Supplementary Note: Sequential Side-Chain Swaps in a Minibinder Against an ACT Domain-Containing Protein

The most distinctive feature of the site was a pair of adjacent arginines at the end of an exposed β-strand. The target was the ACT domain-containing protein from Azospirillaceae, and the binder was a 66-residue minibinder. Every structure and every binding outcome described here was computed by a structure prediction model; none was measured in an assay.

Target sequence: MTATVATTAPLNVSPVMLSVAADASPGLLSRLMGTLARLDIVPLHVYARRRADLPGEDMLEVDIQLPDTASAHSERVAALFRGVVGVHAVAGSV

Starting binder sequence: MKKRYKINKNGNEYEVEIIEDDDDDDDDYKLRLKGKKGEYDVEFELIAPSLEALEYFLEAVLEFLA

Co-folded model of the target and the binder:
Amino acid sequence: MTATVATTAPLNVSPVMLSVAADASPGLLSRLMGTLARLDIVPLHVYARRRADLPGEDMLEVDIQLPDTASAHSERVAALFRGVVGVHAVAGSV
Amino acid sequence: MKKRYKINKNGNEYEVEIIEDDDDDDDDYKLRLKGKKGEYDVEFELIAPSLEALEYFLEAVLEFLA
Repeated sequence: MTATVATTAPLNVSPVMLSVAADASPGLLSRLMGTLARLDIVPLHVYARRRADLPGEDMLEVDIQLPDTASAHSERVAALFRGVVGVHAVAGSV
Repeated sequence: MKKRYKINKNGNEYEVEIIEDDDDDDDDYKLRLKGKKGEYDVEFELIAPSLEALEYFLEAVLEFLA
């Protein structure tokens, strides 16, 4: 066994993305961000889009990129997001 | 068509970009913001069909960063 440390290709460098589909309510983003704040998680990137493709069918799309240091919490975050009133779906990707 | 204007909130200035897609969609307001929470950098991209909706997004972001 060589003494060389294999630090050149860590398997867990990819960030986790959570995609949230929800009602387009004004306070929904604040509730999602509050959930992250209570867990002391700072996302790398937050995308929020209120869709208005059709009149009367407003939808909110939120994509949250978590850092590698929070990746172990991604399922917990997704479960908490699903419990937020107005959230229809939460999907994770790696 | 792109138009840019600025809003001020809590002494900070933010650029808002108005984007009109090629013939398919209504106007959207887009704001890109780079902020910090403690020692950590975080980037936001906020897109809404009205300035009012965008301002609600921005308020949520600023509350998180505070």

The arginines were the target's Arg49 and Arg50. In the starting model, binder strand 4 (Tyr40 to Ile47) paired with the target strand running from Leu44 to Arg50 through backbone hydrogen bonds. Binder helix 1 lay over a largely nonpolar surface that included the target's Pro26, Leu29, Met33 and Ala37. Binder Asp28 formed a salt bridge with target Arg49, and binder Pro49 and Ala53 rested against target Arg50. Each mutant below was compared with the working design, meaning the best design up to that point.

1. The first mutant carried I47F on strand 4 and A60K and E63K on helix 1. Regarding the target, it was predicted to be a far worse binder than the working design, which stayed unchanged. Ile47 had packed against target Tyr47 and Arg49, Ala60 had fitted against target Leu29 and Ser30, and Glu63 had only grazed Ser30. The mutant gave no reliable placement on the target. A charged Lys60 facing Leu29 was a plausible burden, but the three swaps were not separated.

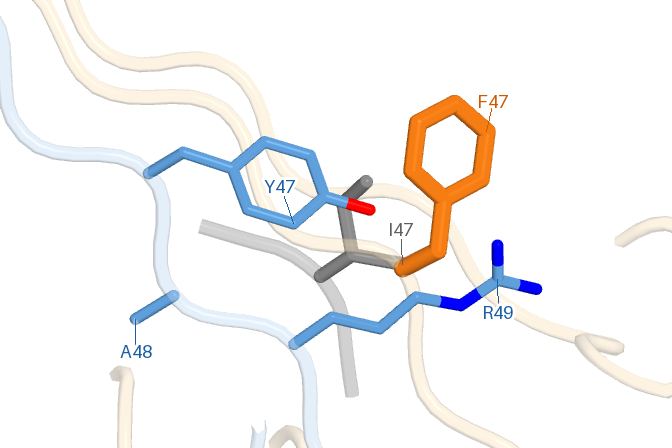
Close-up of I47F laid onto the earlier design's pose, with the old side chain gray, the new one orange, and target residues Tyr47, Ala48 and Arg49 blue. Each close-up shows one of several predicted models, with close polar atoms joined by dashes; the description keeps to bonds found in a majority of the models.

2. The next mutant combined D27K in a loop, I47V on strand 4 and E55A on helix 1. It showed essentially unchanged predicted binding to the target, and the working design was kept. Val47 held the same contacts as Ile47, with target Tyr47 and Arg49 and with the backbone of Ala48 and Arg50. Residues 27 and 55 had no steady target contact before or after. Valine is slightly smaller than isoleucine but equally nonpolar, which probably explains the tolerance.

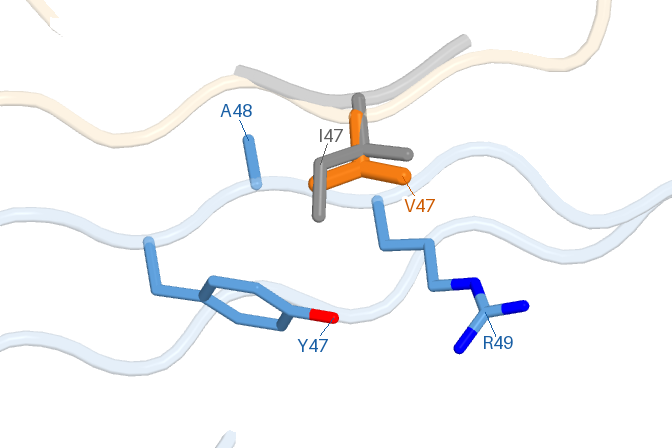
Close-up of I47V with target residues Tyr47, Ala48 and Arg49.

3. This mutant joined D41P and E45T on strand 4 with F57L on helix 1. Predicted verdict: equivalent binder, with the working design retained. Pro41 still brushed target Pro43. Thr45 kept the backbone pairing with target Val46 and Ala48 and the packing on Tyr47, and added a hydrogen bond to His45. Leu57 kept only Leu29 of the five target residues Phe57 had touched, while binder Val42 gained contact with target Val42. The new contacts may have offset those lost at 57.

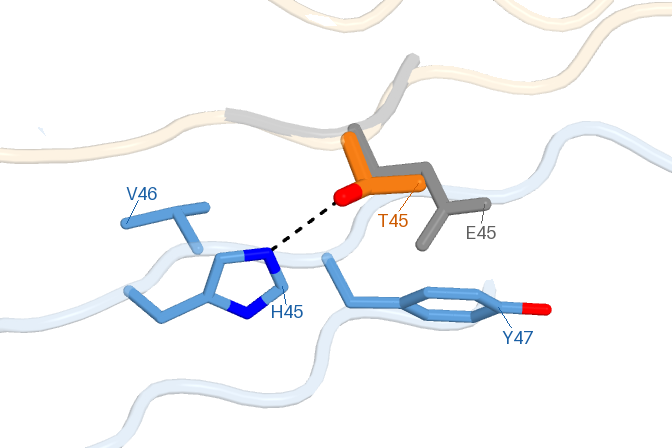
Close-up of E45T with target residues His45, Val46 and Tyr47.

4. K37R on strand 3, I47V on strand 4 and F64L on helix 1 came together here. The set was expected to lower affinity for the target by a wide margin, so the working design stood. Lys37 had packed on target Val42, and Phe64 had filled a nonpolar patch formed by target Met33, Ala37 and Pro43. No dependable pose was predicted. I47V had been tolerated in another combination, so K37R or F64L was the likelier source; loss of the aromatic ring at 64 may have mattered.

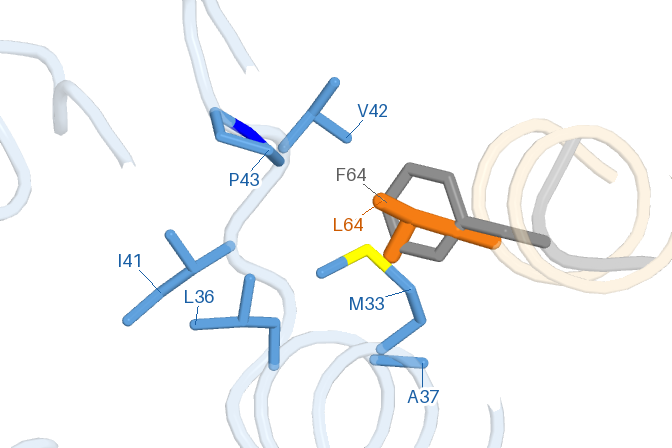
Close-up of F64L with target residues Met33, Leu36, Ala37, Ile41, Val42 and Pro43.

5. The swaps were P49K in the loop before helix 1, and Y56R and A60S on the helix. Predicted binding to the target showed a large loss relative to the working design, which was not replaced. Pro49 had leaned on target Arg50, Tyr56 on Pro26, and Ala60 on Leu29 and Ser30. The model could not place the mutant with confidence. Two new positive charges near target Arg50 may have been unfavorable, though no single swap could be blamed.

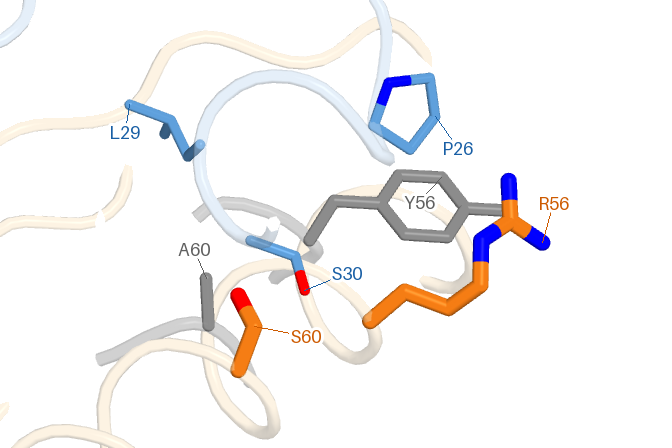
Close-up of A60S and Y56R with target residues Pro26, Leu29 and Ser30.

6. P49A and Y56W were paired in this mutant. With them, the binder was predicted to grip the target far worse, and the working design remained. Ala49 lost the contact Pro49 had made with target Arg50. Trp56, by contrast, touched more than Tyr56 had, reaching target Ala24, Ser25 and Arg50 as well as Pro26. The added contacts therefore did not explain the result; the loss at 49 was one candidate.

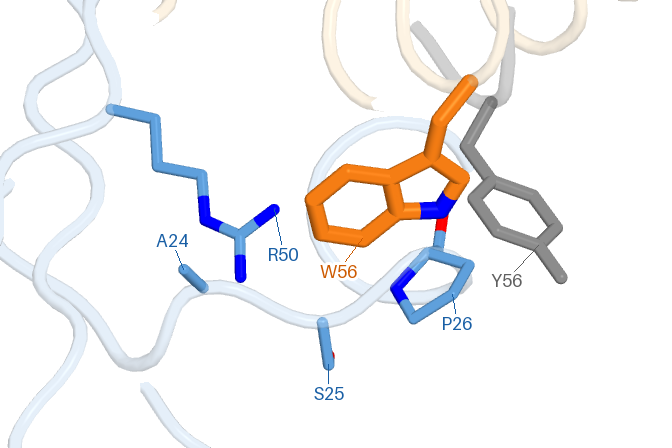
Close-up of Y56W with target residues Ala24, Ser25, Pro26 and Arg50.

7. E45T on strand 4 and F57L on helix 1 appeared without any third swap. Regarding the target, this mutant was predicted to be about as good a binder as the working design, which was kept. Thr45 again preserved the strand pairing and hydrogen-bonded to target His45. Leu57 held target Leu29 and Ala48 but gave up Arg49, Arg50 and Leu60. A smaller nonpolar side chain at 57 apparently sufficed, at least alongside E45T.

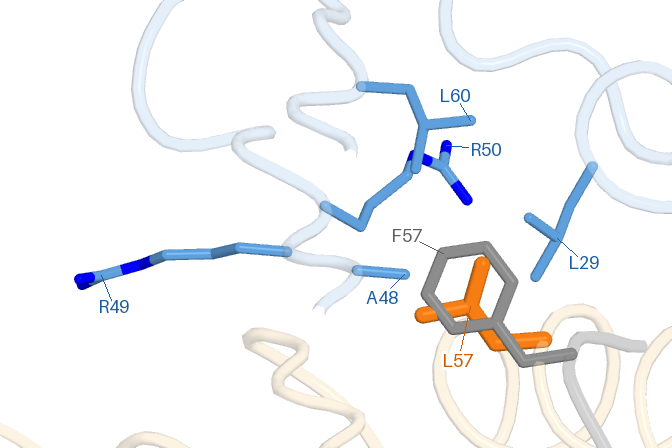
Close-up of F57L with target residues Leu29, Ala48, Arg49, Arg50 and Leu60.

8. K9V on strand 1 was combined with A53D and F57L on helix 1. This mutant showed improved predicted binding to the target and became the working design. Asp53 kept Ala53's packing on target Arg50 and added a salt bridge to it, a natural match of opposite charges. Leu57 touched only Leu29, and residue 9 had no steady target contact. Binder Tyr40 also gained contacts with target Leu44, Pro67 and Thr69, while binder Val42 lost Pro43. The salt bridge may have helped, but the gain belonged to the set.

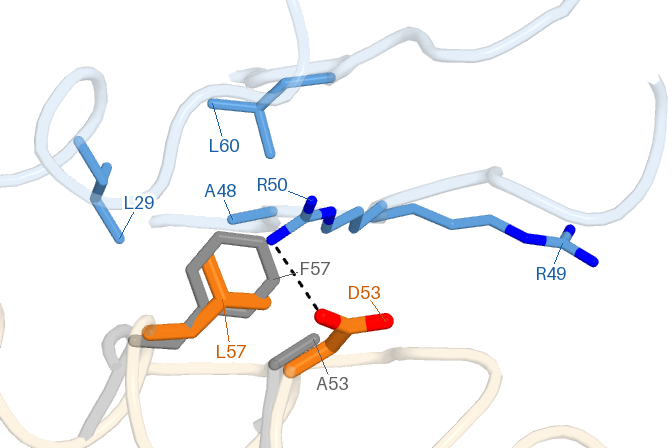
Close-up of F57L and A53D with target residues Leu29, Ala48, Arg49, Arg50 and Leu60.

9. F44G on strand 4 and F64I on helix 1 followed. Predicted verdict: strongly impaired binder, leaving the working design in place. Phe44 had packed on target Met33 and Val46; Gly44 barely reached Val46. Ile64 kept Met33, Ala37 and Pro43 and added Leu36, yet the whole pose shifted. Glycine has no side chain to fill the space left by phenylalanine, which probably contributed, although F64I was not cleared.

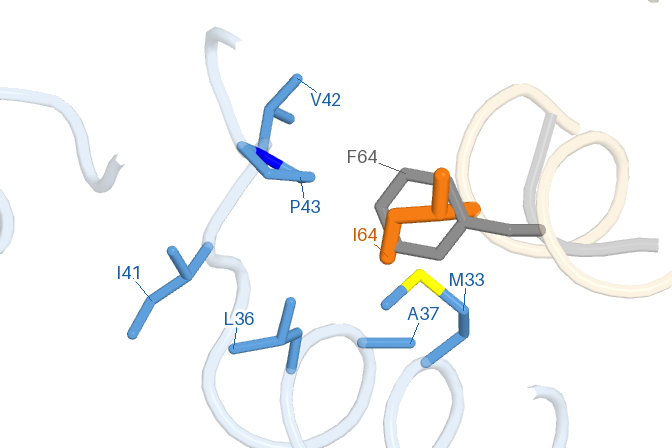
Close-up of F64I with target residues Met33, Leu36, Ala37, Ile41, Val42 and Pro43.

10. M1S at the start of the chain and L58Y on helix 1 were made together. The pair was expected to raise affinity for the target, and it was carried into the working design. Neither residue had a steady target contact before or after the swap. The listed contacts thus gave no explanation, and the gain could not be assigned to either position.

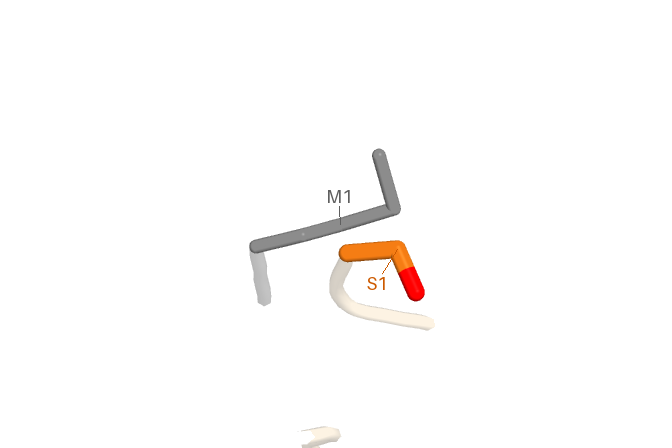
Close-up of M1S, with no target residue close enough to be drawn.

11. D41P on strand 4 was joined by D53W on helix 1. Predicted binding to the target showed a gain over the working design, and both swaps were carried forward. Trp53 gave up Asp53's salt bridge with target Arg50 but still packed on that arginine and also covered Ala24, Ser25 and Pro26. Pro41 only brushed target Pro43 and Leu44, and Tyr40 lost its contacts with Leu44, Pro67 and Thr69. The broad aromatic surface of tryptophan may have compensated, but D41P was not separated from it.

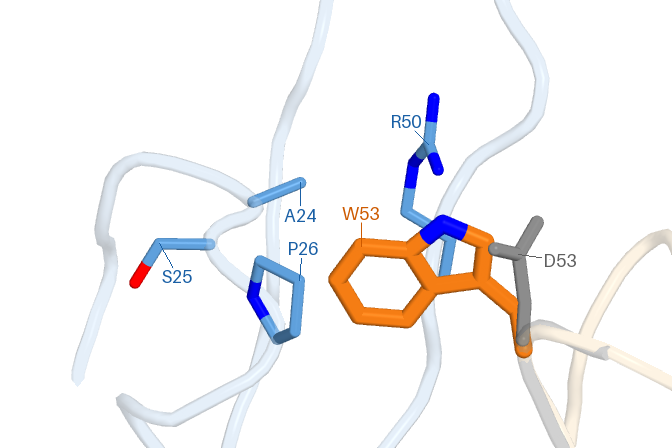
Close-up of D53W with target residues Ala24, Ser25, Pro26 and Arg50.

12. I18V on strand 2 accompanied W53D, which restored aspartate on helix 1. With these swaps, the binder was predicted to grip the target about the same, and the working design stayed. Asp53 regained the salt bridge with target Arg50 but lost Ala24, Ser25 and Pro26, while Leu57 lost Ala48. Residue 18 made no steady target contact. Charge pairing and aromatic packing seemed to be near-equal solutions at 53.

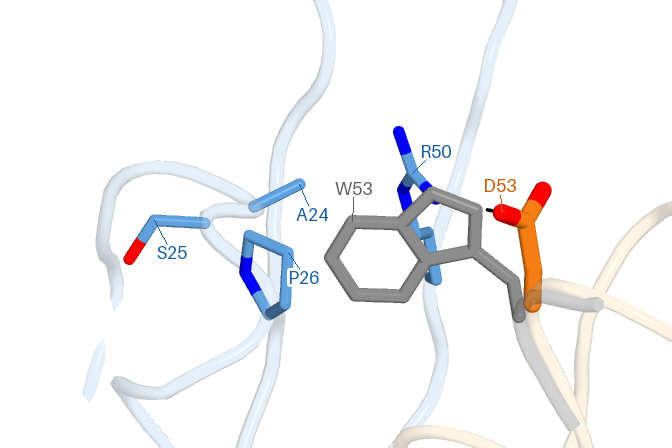
Close-up of W53D with target residues Ala24, Ser25, Pro26 and Arg50.

13. E45T was combined with the same W53D swap. Regarding the target, this mutant was predicted to be about as good a binder as the working design, which was not replaced. Thr45 kept its backbone pairing and the packing on target Tyr47, and gained the His45 hydrogen bond. Asp53 again exchanged wide packing for a salt bridge with Arg50. The polar threonine probably suited this edge as well as glutamate did.

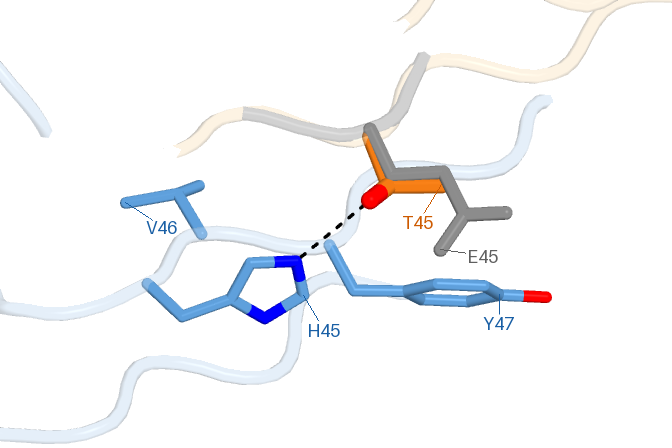
Close-up of E45T with target residues His45, Val46 and Tyr47.

14. Y40H on strand 4 and E59A on helix 1 formed the next mutant. It showed essentially unchanged predicted binding to the target, so the working design was retained. His40 still packed on target Val42, as Tyr40 had, and residue 59 had no steady target contact in either form. The preserved contact probably explained the tolerance at 40.

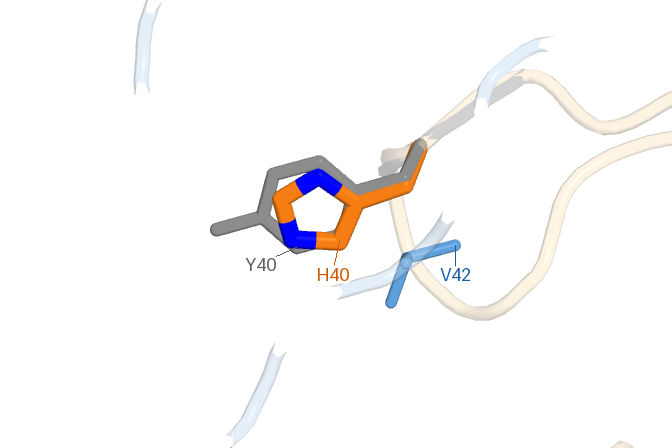
Close-up of Y40H with target residue Val42.

15. E45T was paired with Y56E on helix 1. Predicted verdict: severely impaired binder, with the working design unchanged. Glu56 still touched target Pro26 and gained a hydrogen bond to the Gly27 backbone and a salt bridge with Arg50. Binder Val42 gained target Val42 and Pro43, but Trp53 lost Ala24, Ser25 and Pro26. Since E45T had been tolerated in other sets, Y56E was the likelier cause; its new polar contacts apparently did not repay the lost packing.

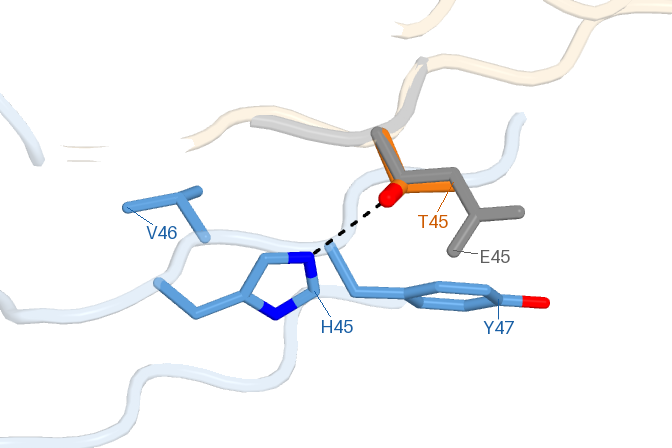
Close-up of E45T with target residues His45, Val46 and Tyr47.

16. Y40N and I47V both lay on strand 4. Together they were expected to leave affinity for the target about intact, and the working design was kept. Asn40 still packed on target Val42. Val47 retained target Tyr47 and Arg49 and the backbone pairing with Ala48 and Arg50. Position 40 thus appeared to accept a smaller polar side chain, and 47 a slightly smaller nonpolar one.

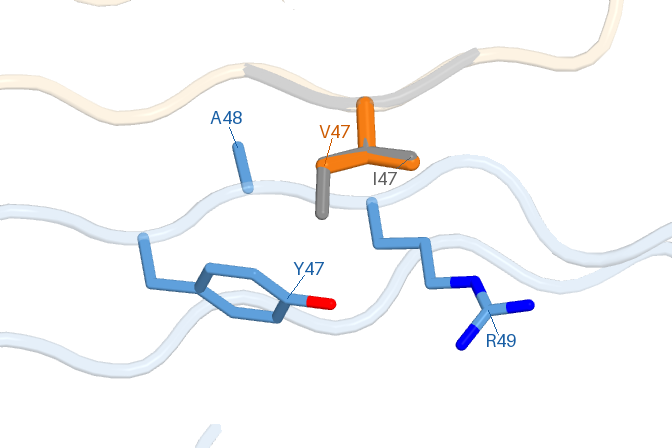
Close-up of I47V with target residues Tyr47, Ala48 and Arg49.

17. L57K, A60L and F64E all fell on helix 1. Predicted binding to the target showed a large loss relative to the working design, which stood. Leu57 had packed on target Leu29 and Ala48, Ala60 on Leu29 and Ser30, and Phe64 on Met33, Ala37 and Pro43. No trustworthy pose emerged. Charges at 57 and 64 were poorly matched to these mostly nonpolar surroundings, a likely but unseparated cause.

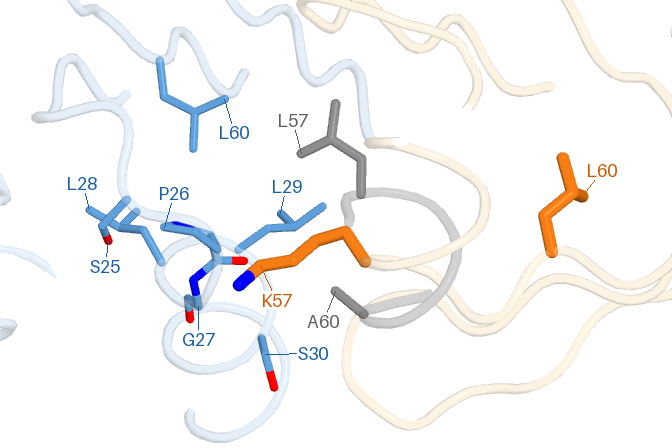
Close-up of L57K and A60L laid onto the earlier design's pose, with target residues Ser25, Pro26, Gly27, Leu28, Leu29, Ser30 and Leu60.

The best design overall was the mutant from paragraph 11, carrying M1S, K9V, D41P, A53W, F57L and L58Y relative to the start. It was predicted to bind far better than the starting design, with a confidently modelled interface.

Final binder sequence: SKKRYKINVNGNEYEVEIIEDDDDDDDDYKLRLKGKKGEYPVEFELIAPSLEWLEYLYEAVLEFLA

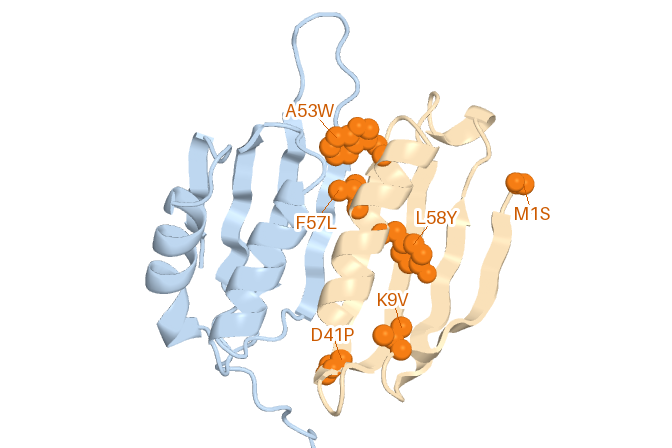
The whole final complex, with the target pale blue, the binder pale orange, and the side chains that differ from the start shown as orange spheres.

What this target wants from a binder

The predictions favored a strand that pairs with target residues 44 to 50 and a helix that covers the neighboring nonpolar surface. On the strand, position 47 suited isoleucine or valine, position 45 accepted glutamate or threonine, and position 40 tolerated tyrosine, histidine or asparagine. Phe44 was best kept, although its replacement by glycine was seen only alongside F64I.

On the helix, position 57 accepted phenylalanine or leucine, while lysine appeared only in a failed set. Position 53 worked with aspartate, through a salt bridge to target Arg50, or with tryptophan, through packing on Ala24, Ser25, Pro26 and Arg50. Tyr56, Ala60 and Phe64 were the cautious choices: every set that changed one of them was predicted to be far worse, though none was changed alone. The same caution applied to Pro49 in the preceding loop.

The predictions advised against placing charge on the nonpolar helix face and against assuming that more contacts mean better binding. Gains also came with swaps away from the interface, at positions 1, 9 and 58, but their individual contributions remained unresolved.